Designing a minibinder against a putative 3-methyladenine DNA glycosylase

A methionine stands out at the site considered here, on a putative 3-methyladenine DNA glycosylase from Bryobacterales. It lies in a strand whose backbone is open to pairing, with a loop leading into it and an arginine-bearing helix nearby. The binder is an 81-residue protein built largely of strands. All structures and outcomes described here are computed: each verdict rests on a predicted interface, and no affinity is measured.

The target sequence, which may be one domain of the protein, is: MILPRAFYARPTVEVARGLLGKRLTMNGRGGRILEVEAYLPCGDEAAHAWRGRTPRTEVLFGPPGHAYVFLNYGMHYCLNVVAEPEGIPGCVLIRAVEGAGDGPGKLTRALGITLEHYGADLTKGPLKIHAAPEVSAMEVTPRIGIRRSALLPLRFRVAL

The starting binder is: QSERPLMKMKAINKKTGEEHEAGIRLFGKTLWLSVKLGKSTLLLDPDDPNFKTPKLSLVYDKKKGEFILKFKGMTLEVKKQ

Co-folded model of the target and the binder:
Amino acid sequence: MILPRAFYARPTVEVARGLLGKRLTMNGRGGRILEVEAYLPCGDEAAHAWRGRTPRTEVLFGPPGHAYVFLNYGMHYCLNVVAEPEGIPGCVLIRAVEGAGDGPGKLTRALGITLEHYGADLTKGPLKIHAAPEVSAMEVTPRIGIRRSALLPLRFRVAL
Amino acid sequence: QSERPLMKMKAINKKTGEEHEAGIRLFGKTLWLSVKLGKSTLLLDPDDPNFKTPKLSLVYDKKKGEFILKFKGMTLEVKKQ
Repeated sequence: MILPRAFYARPTVEVARGLLGKRLTMNGRGGRILEVEAYLPCGDEAAHAWRGRTPRTEVLFGPPGHAYVFLNYGMHYCLNVVAEPEGIPGCVLIRAVEGAGDGPGKLTRALGITLEHYGADLTKGPLKIHAAPEVSAMEVTPRIGIRRSALLPLRFRVAL
Repeated sequence: QSERPLMKMKAINKKTGEEHEAGIRLFGKTLWLSVKLGKSTLLLDPDDPNFKTPKLSLVYDKKKGEFILKFKGMTLEVKKQ
């Protein structure tokens, strides 16, 4: 079953934790989400929404369960899942997908995810996340590759 | 979610005697056993019956009132502080 809108309309950290072990697919290809990072709607200087609502970040302030895709350093697309009720700009970066890649750029390249999928509704269409039992063990660490708010424990990985 | 545990515990490496911070935390609607291992924190659902794998096991010892955790080659006794 596809994850419903209500799954995404929860606090960002709950969405991030809940996405572990769920199956991400693009046109039926994909695998289990193994690693994510949460970017909080407030108090998080590393979040794109920290500097406010712009044309680029507009989707973060819209309905949850939509894709926020951006091009990182002109080299790699990063896929984020919009979380929180509409108006609250939390999101979850997908960092690893089993069988598609260990790294945010690797997985988007393997699955053909590009800016074409910015704003895509994850409850409909070719990019979707399927329900699965919650993982029973996870590791929590600080996020990687960021300078601001770097100590927040917002990186979640499936344990083993 | 709370940054402090609902119940403070400690995890003691049976081989080395090294102590690690541990506790019970509420995260969403689920109680989690937490064990701090360096920069990472391991969160375990203590009621999941699937915690008997070669790499990860968690067993509750009713006689001692402790958990026995095996993870990445370590065996840890997790007890109330």

At the outset, the binder's fourth strand runs alongside the target's strand. Backbone hydrogen bonds join binder Thr41 to target Val140, Leu43 to target Met138, and Asp45, in the following loop, to target Ser136. The binder's Phe27 and Trp32 lie against target Arg17, and its Lys72 forms a salt bridge with target Glu139. Each candidate is made from the best design so far, called the baseline, and is compared with it.

The first candidate has glutamate in place of Lys55, and it scores level with the baseline. The lysine, in a binder loop, rests against target Leu160, whereas the glutamate only grazes it. The salt bridge from binder Lys72 to target Glu139 also disappears. Neither contact seems essential here, and the swap is set aside.

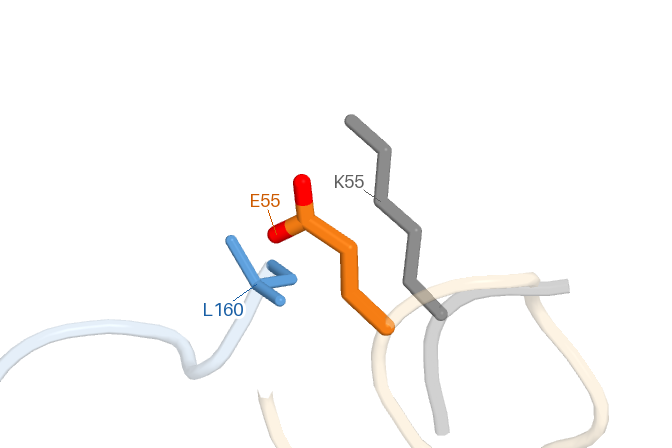
Glutamate in place of binder Lys55 is shown near target Leu160, with the old side chain gray, the new one orange and target residues blue. Here and below, any dashes link polar atoms that lie close in one sampled model; only those that persist from model to model count as bonds in the text.

Asparagine in place of Asp45 scores above the baseline. Both residues lie against target Ser136 and make the same backbone hydrogen bond to it. The gains come nearby, where binder Thr30 forms a hydrogen bond to target Glu134 and Trp32 settles against that same residue. Removing a negative charge may make the approach to the glutamate easier. Asn45 is carried forward.

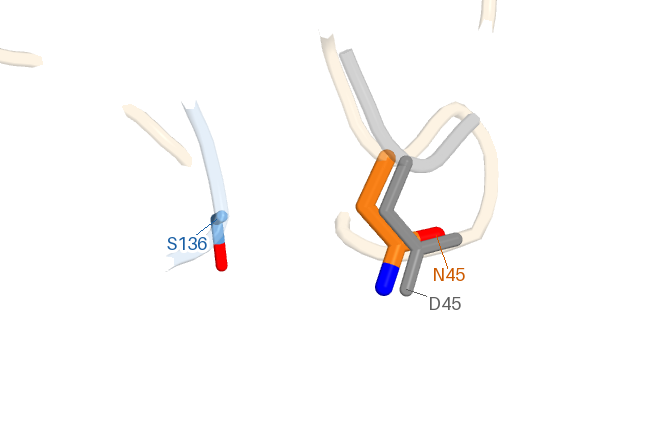
Asparagine in place of binder Asp45 is shown beside target Ser136.

With lysine in place of Leu42, the next candidate falls far below the baseline. The leucine sits in the binder's pairing strand and only brushes target Met138, Glu139 and Ala159. With lysine, the complex cannot be modelled reliably, so there are no new contacts to examine. A nearby glutamate might seem to invite a positive charge, but the leucine may be needed to support the strand or to fill a sheltered space. Leucine stays.

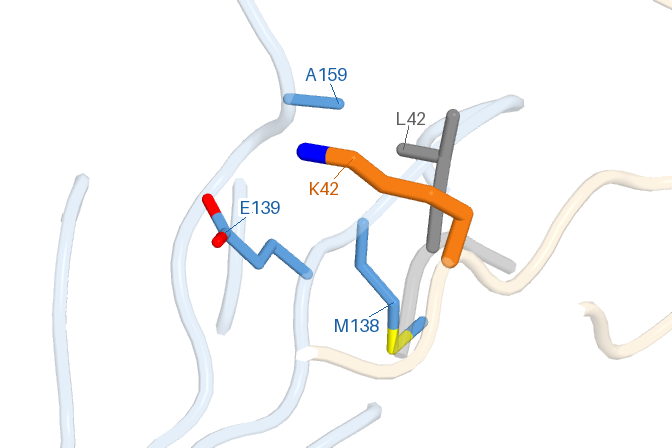
Lysine in place of binder Leu42 is shown with target Met138, Glu139 and Ala159.

Isoleucine in place of Leu42 also scores below the baseline, though less severely. It makes firmer contact with target Glu139 than leucine does, while binder Phe71 loses its contact with that residue. One contact is thus traded for another, which does not clearly explain the decline. The swap is dropped.

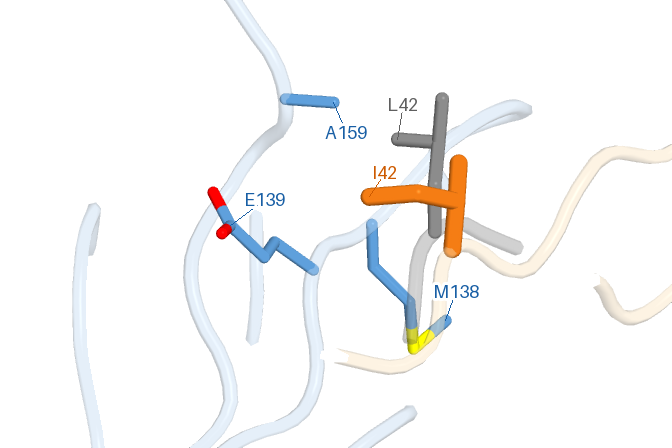
Isoleucine in place of binder Leu42 is shown with target Met138, Glu139 and Ala159.

Aspartate in place of Phe51 leaves the prediction about where it was. The ring, on the binder's fifth strand, lies against target Ser136 and Ala137. The aspartate instead forms hydrogen bonds to Ser136 and to the backbone of Ala137. Binder Trp32 shifts from target Glu134 to Ser136, and binder Lys72 no longer sits close to the like charge of target Arg157. This patch appears to accept either an aromatic cover or a polar partner. The baseline keeps Phe51.

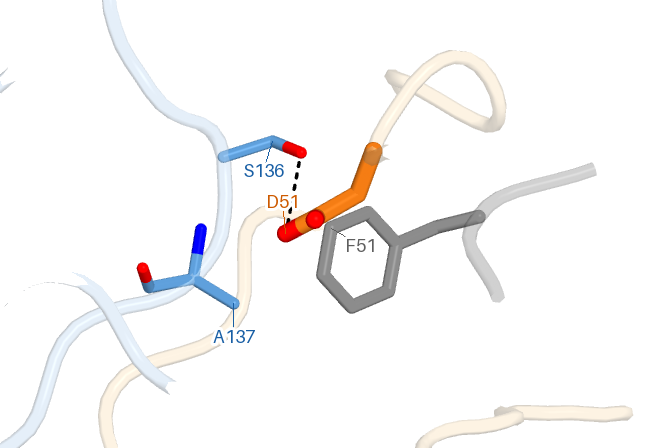
Aspartate in place of binder Phe51 is shown beside target Ser136 and Ala137.

Another candidate combines asparagine in place of Trp32, phenylalanine in place of Lys39 and isoleucine in place of Thr41, and it scores far below the baseline. No dependable arrangement of the two chains emerges. In the baseline, the tryptophan covers target Glu134 and Met138, the lysine skims target Val140, Thr141 and Pro142, and the threonine pairs with the backbone of Val140. Losing the broad indole ring beside the methionine is a plausible cause, but the three swaps cannot be separated. None is kept.

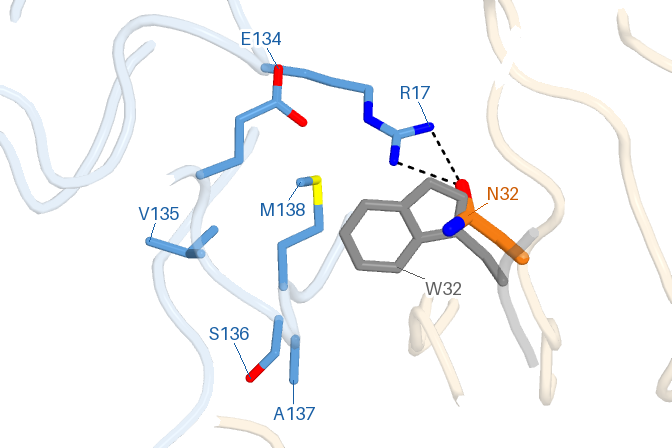
Asparagine in place of binder Trp32 is shown with target Arg17 and the stretch from Glu134 to Met138.

Phenylalanine in place of Lys39, tyrosine in place of Leu44 and threonine in place of Lys72 are together expected to hurt greatly. Again the modelled complex is too uncertain to interpret. The swaps remove a leucine that rests on target Ala137 and a lysine that bridges to target Glu139 while lying near target Arg157. Phe39 is common to this candidate and the previous one, which makes it suspect without establishing it as the cause. The baseline stands.

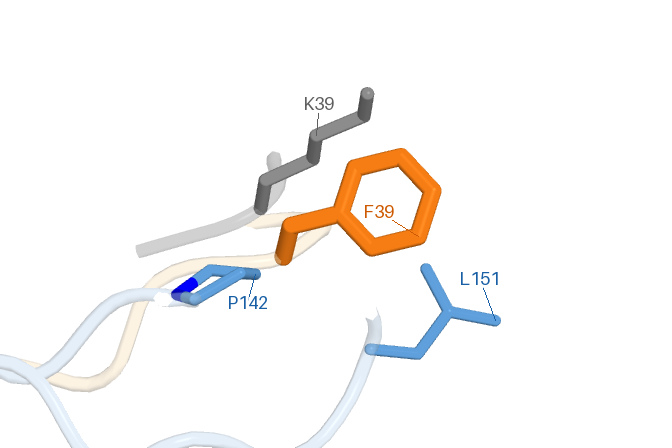
Phenylalanine in place of binder Lys39 is shown with target Pro142 and Leu151.

Serine in place of Asp47 is expected to help. Neither residue makes a lasting contact with the target, so the contacts do not explain the gain. Like the swap at binder position 45, it removes a negative charge from the loop after the pairing strand, and it may act through the loop's shape or overall charge. Ser47 joins the baseline.

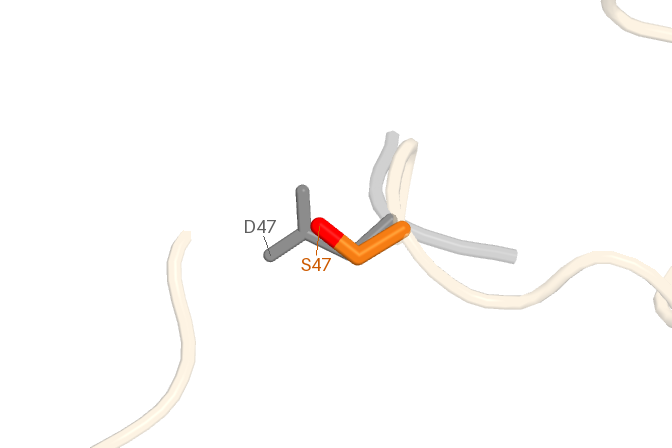
Serine in place of binder Asp47 is shown, with no target residue close enough to be drawn.

The next candidate carries leucine in place of Pro5, leucine in place of Asp48 and phenylalanine in place of Leu76, and it scores above the baseline. Binder positions 5 and 76, in the first and eighth strands, make no sustained target contact before or after. Asp48 has a hydrogen bond to target Ser136, which the leucine gives up for a glancing touch. The new contacts arise at the target's helix, where binder Glu3 forms a salt bridge with Arg17 and binder Phe27 extends over Val13 and Glu14. Replacing the proline could reposition the binder's amino terminus, although no single swap can be credited. All three are carried forward.

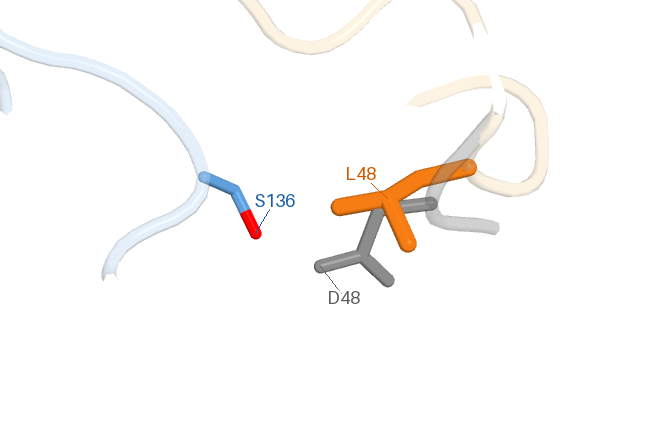
Leucine in place of binder Asp48 is shown near target Ser136.

Threonine in place of Ile12, together with alanine in place of Gly28, also scores above the baseline. Binder position 12, in the first strand, stays clear of the interface. In the loop beside Phe27, the alanine reaches target Glu14, with which the glycine has no regular contact, and binder Gln1 comes to rest against target Pro11. The added methyl group plausibly improves the fit against the helix, though its effect is not isolated from that of the threonine. Both swaps enter the baseline.

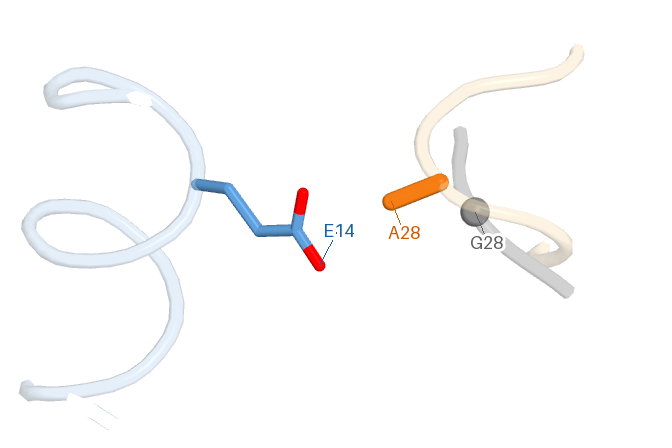
Alanine in place of binder Gly28 is shown beside target Glu14.

A candidate with isoleucine in place of Leu42 and tyrosine in place of Val59 roughly ties with the baseline. Binder position 59, in the sixth strand, does not engage the target with either side chain. The isoleucine again meets target Glu139, now joined by binder Ser40, while binder Phe71 and Lys72 lose their contacts with it. The glutamate changes partners with no evident benefit, and neither swap is retained.

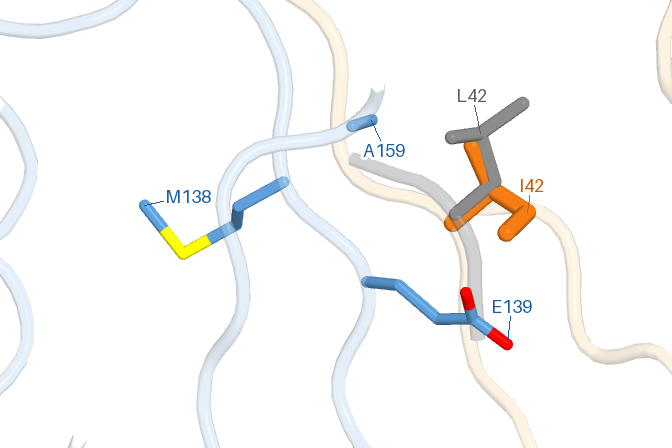
Isoleucine in place of binder Leu42 is shown alongside target Met138, Glu139 and Ala159.

Isoleucine in place of Thr30 and glutamate in place of Leu43 together score below the baseline. The threonine, in the binder's third strand, only just reaches target Glu134, and the isoleucine loses that touch. Glu43 keeps the backbone bond to target Met138 and the contact with Val140, but gives up the leucine's close fit against the methionine. It forms a salt bridge with target Arg17 as binder Glu3 loses its own. Binder Gln1 gains target Val13, while Trp32 and Asn45 loosen from target Glu134 and Ser136, respectively. The new bridge seems merely to replace an existing one at the cost of nonpolar contact. Both swaps are discarded.

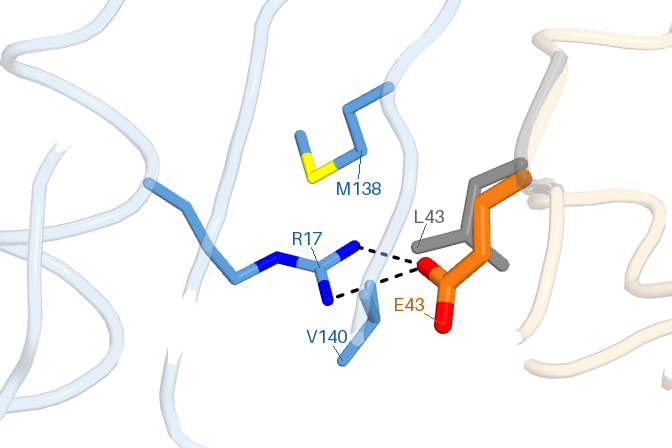
Glutamate in place of binder Leu43 is shown with target Arg17, Met138 and Val140.

Glutamine in place of Lys39, glutamate in place of Leu43 and histidine in place of Leu44 are jointly expected to hurt. The glutamine skims target Val140, Thr141 and Pro142 as the lysine does. The histidine preserves contact with target Ala137 and adds a hydrogen bond to the backbone of Ser136. Glu43 again bridges to target Arg17 and loses the fit against Met138. Binder Gln1, Glu3 and Trp32 lose their respective contacts with target Pro11, Arg17 and Glu134. The repeated pattern suggests that position 43 is better left hydrophobic, although the glutamate is never tested alone. The baseline is unchanged.

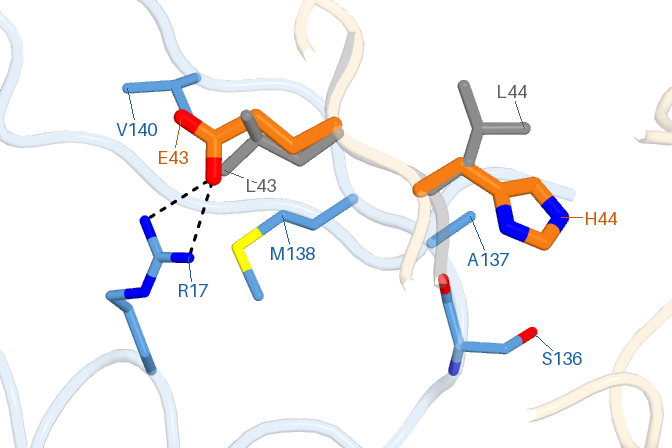
Glutamate in place of binder Leu43 and histidine in place of Leu44 are shown with target Arg17, Ser136, Ala137, Met138 and Val140.

Isoleucine in place of Leu42, tried alone on the present baseline, makes no appreciable difference. It again lies against target Glu139, this time with no contact lost elsewhere. Its earlier penalty therefore seems to depend on the surrounding design, but in no setting does it offer an advantage. Leu42 remains.

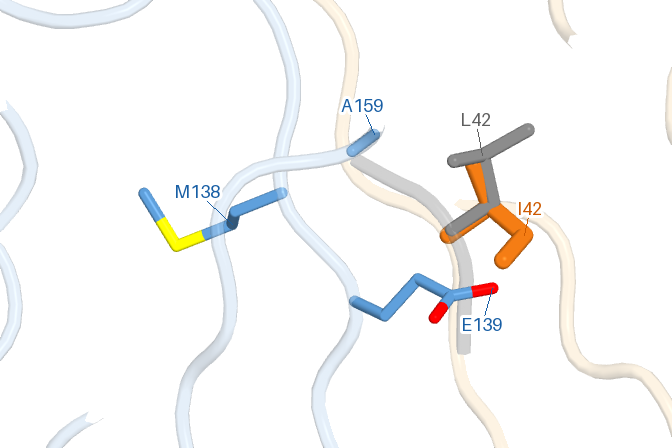
Isoleucine in place of binder Leu42 is shown near target Met138, Glu139 and Ala159.

Tryptophan in place of Phe27 scores far below the baseline. The phenylalanine, on the binder's second strand, spans target Val13, Glu14 and Arg17. The tryptophan retains Val13 and Arg17 but loses Glu14, and the salt bridge from binder Glu3 to Arg17 breaks. The larger ring probably fits poorly against the helix and disturbs its neighbors. Phe27 is retained.

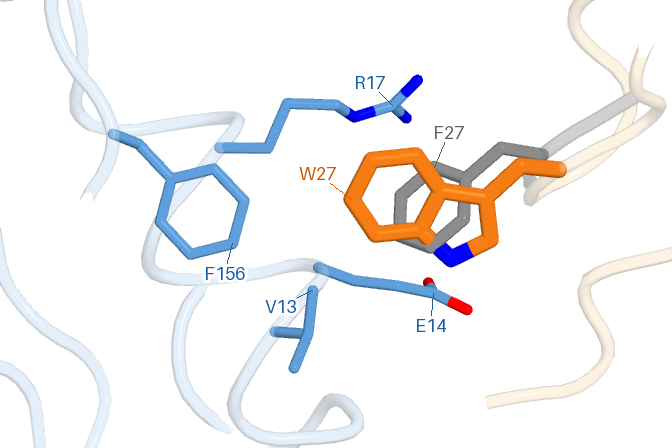
Tryptophan in place of binder Phe27 is shown with target Val13, Glu14, Arg17 and Phe156.

Lysine in place of Met74 scores about the same as the baseline. This position, in the binder's eighth strand, has no persistent target contact with either residue, which is consistent with its tolerance of a charge. The swap is not adopted.

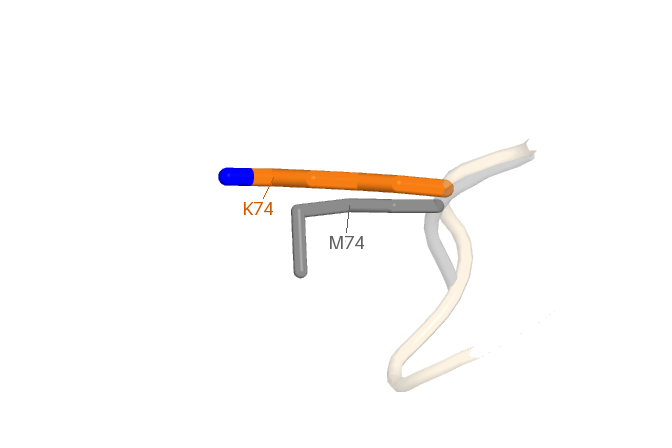
Lysine in place of binder Met74 is shown, with no target residue near enough to be drawn.

The best design overall is therefore the candidate that introduces Thr12 and Ala28, which also inherits Leu5, Asn45, Ser47, Leu48 and Phe76. It scores far above the starting binder, and its interface is predicted with confidence.

Its sequence is: QSERLLMKMKATNKKTGEEHEAGIRLFAKTLWLSVKLGKSTLLLNPSLPNFKTPKLSLVYDKKKGEFILKFKGMTFEVKKQ

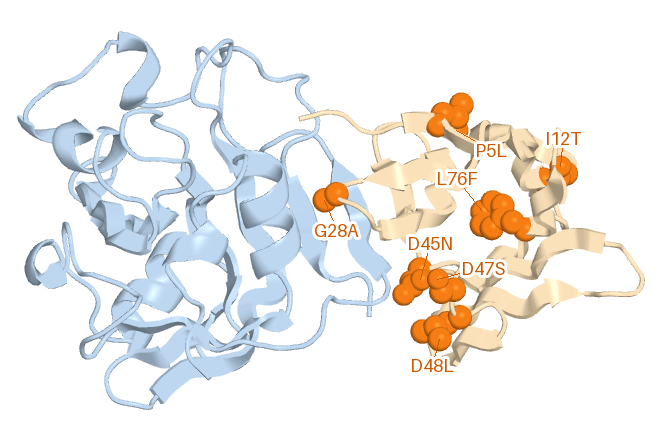
The whole final complex is shown with the target pale blue, the binder pale orange and the side chains that differ from the start as orange spheres.

For this target, the predictions favor a binder that pairs with the exposed strand and also covers the neighboring helix. Binder Thr41, Leu43 and Asn45 supply the backbone bonds to target Val140, Met138 and Ser136. Hydrophobic side chains surround this pairing, with Leu43 and Trp32 against target Met138, Leu44 against target Ala137, and leucine the safest choice tried at position 42. At the helix, the favored arrangement has Phe27 across target Val13, Glu14 and Arg17, a small alanine at binder position 28, and Glu3 as the arginine's charged partner.

The predictions also favor uncharged residues at binder positions 45 and 47, and accept one at 48. They are more permissive at binder positions 51, 55 and 74, and the bridge from Lys72 to target Glu139 can be lost without evident cost. They argue most clearly against lysine at position 42 and tryptophan at position 27. Less directly, they disfavor glutamate at position 43 and the combinations that bring in Phe39 while replacing Trp32 or Leu44.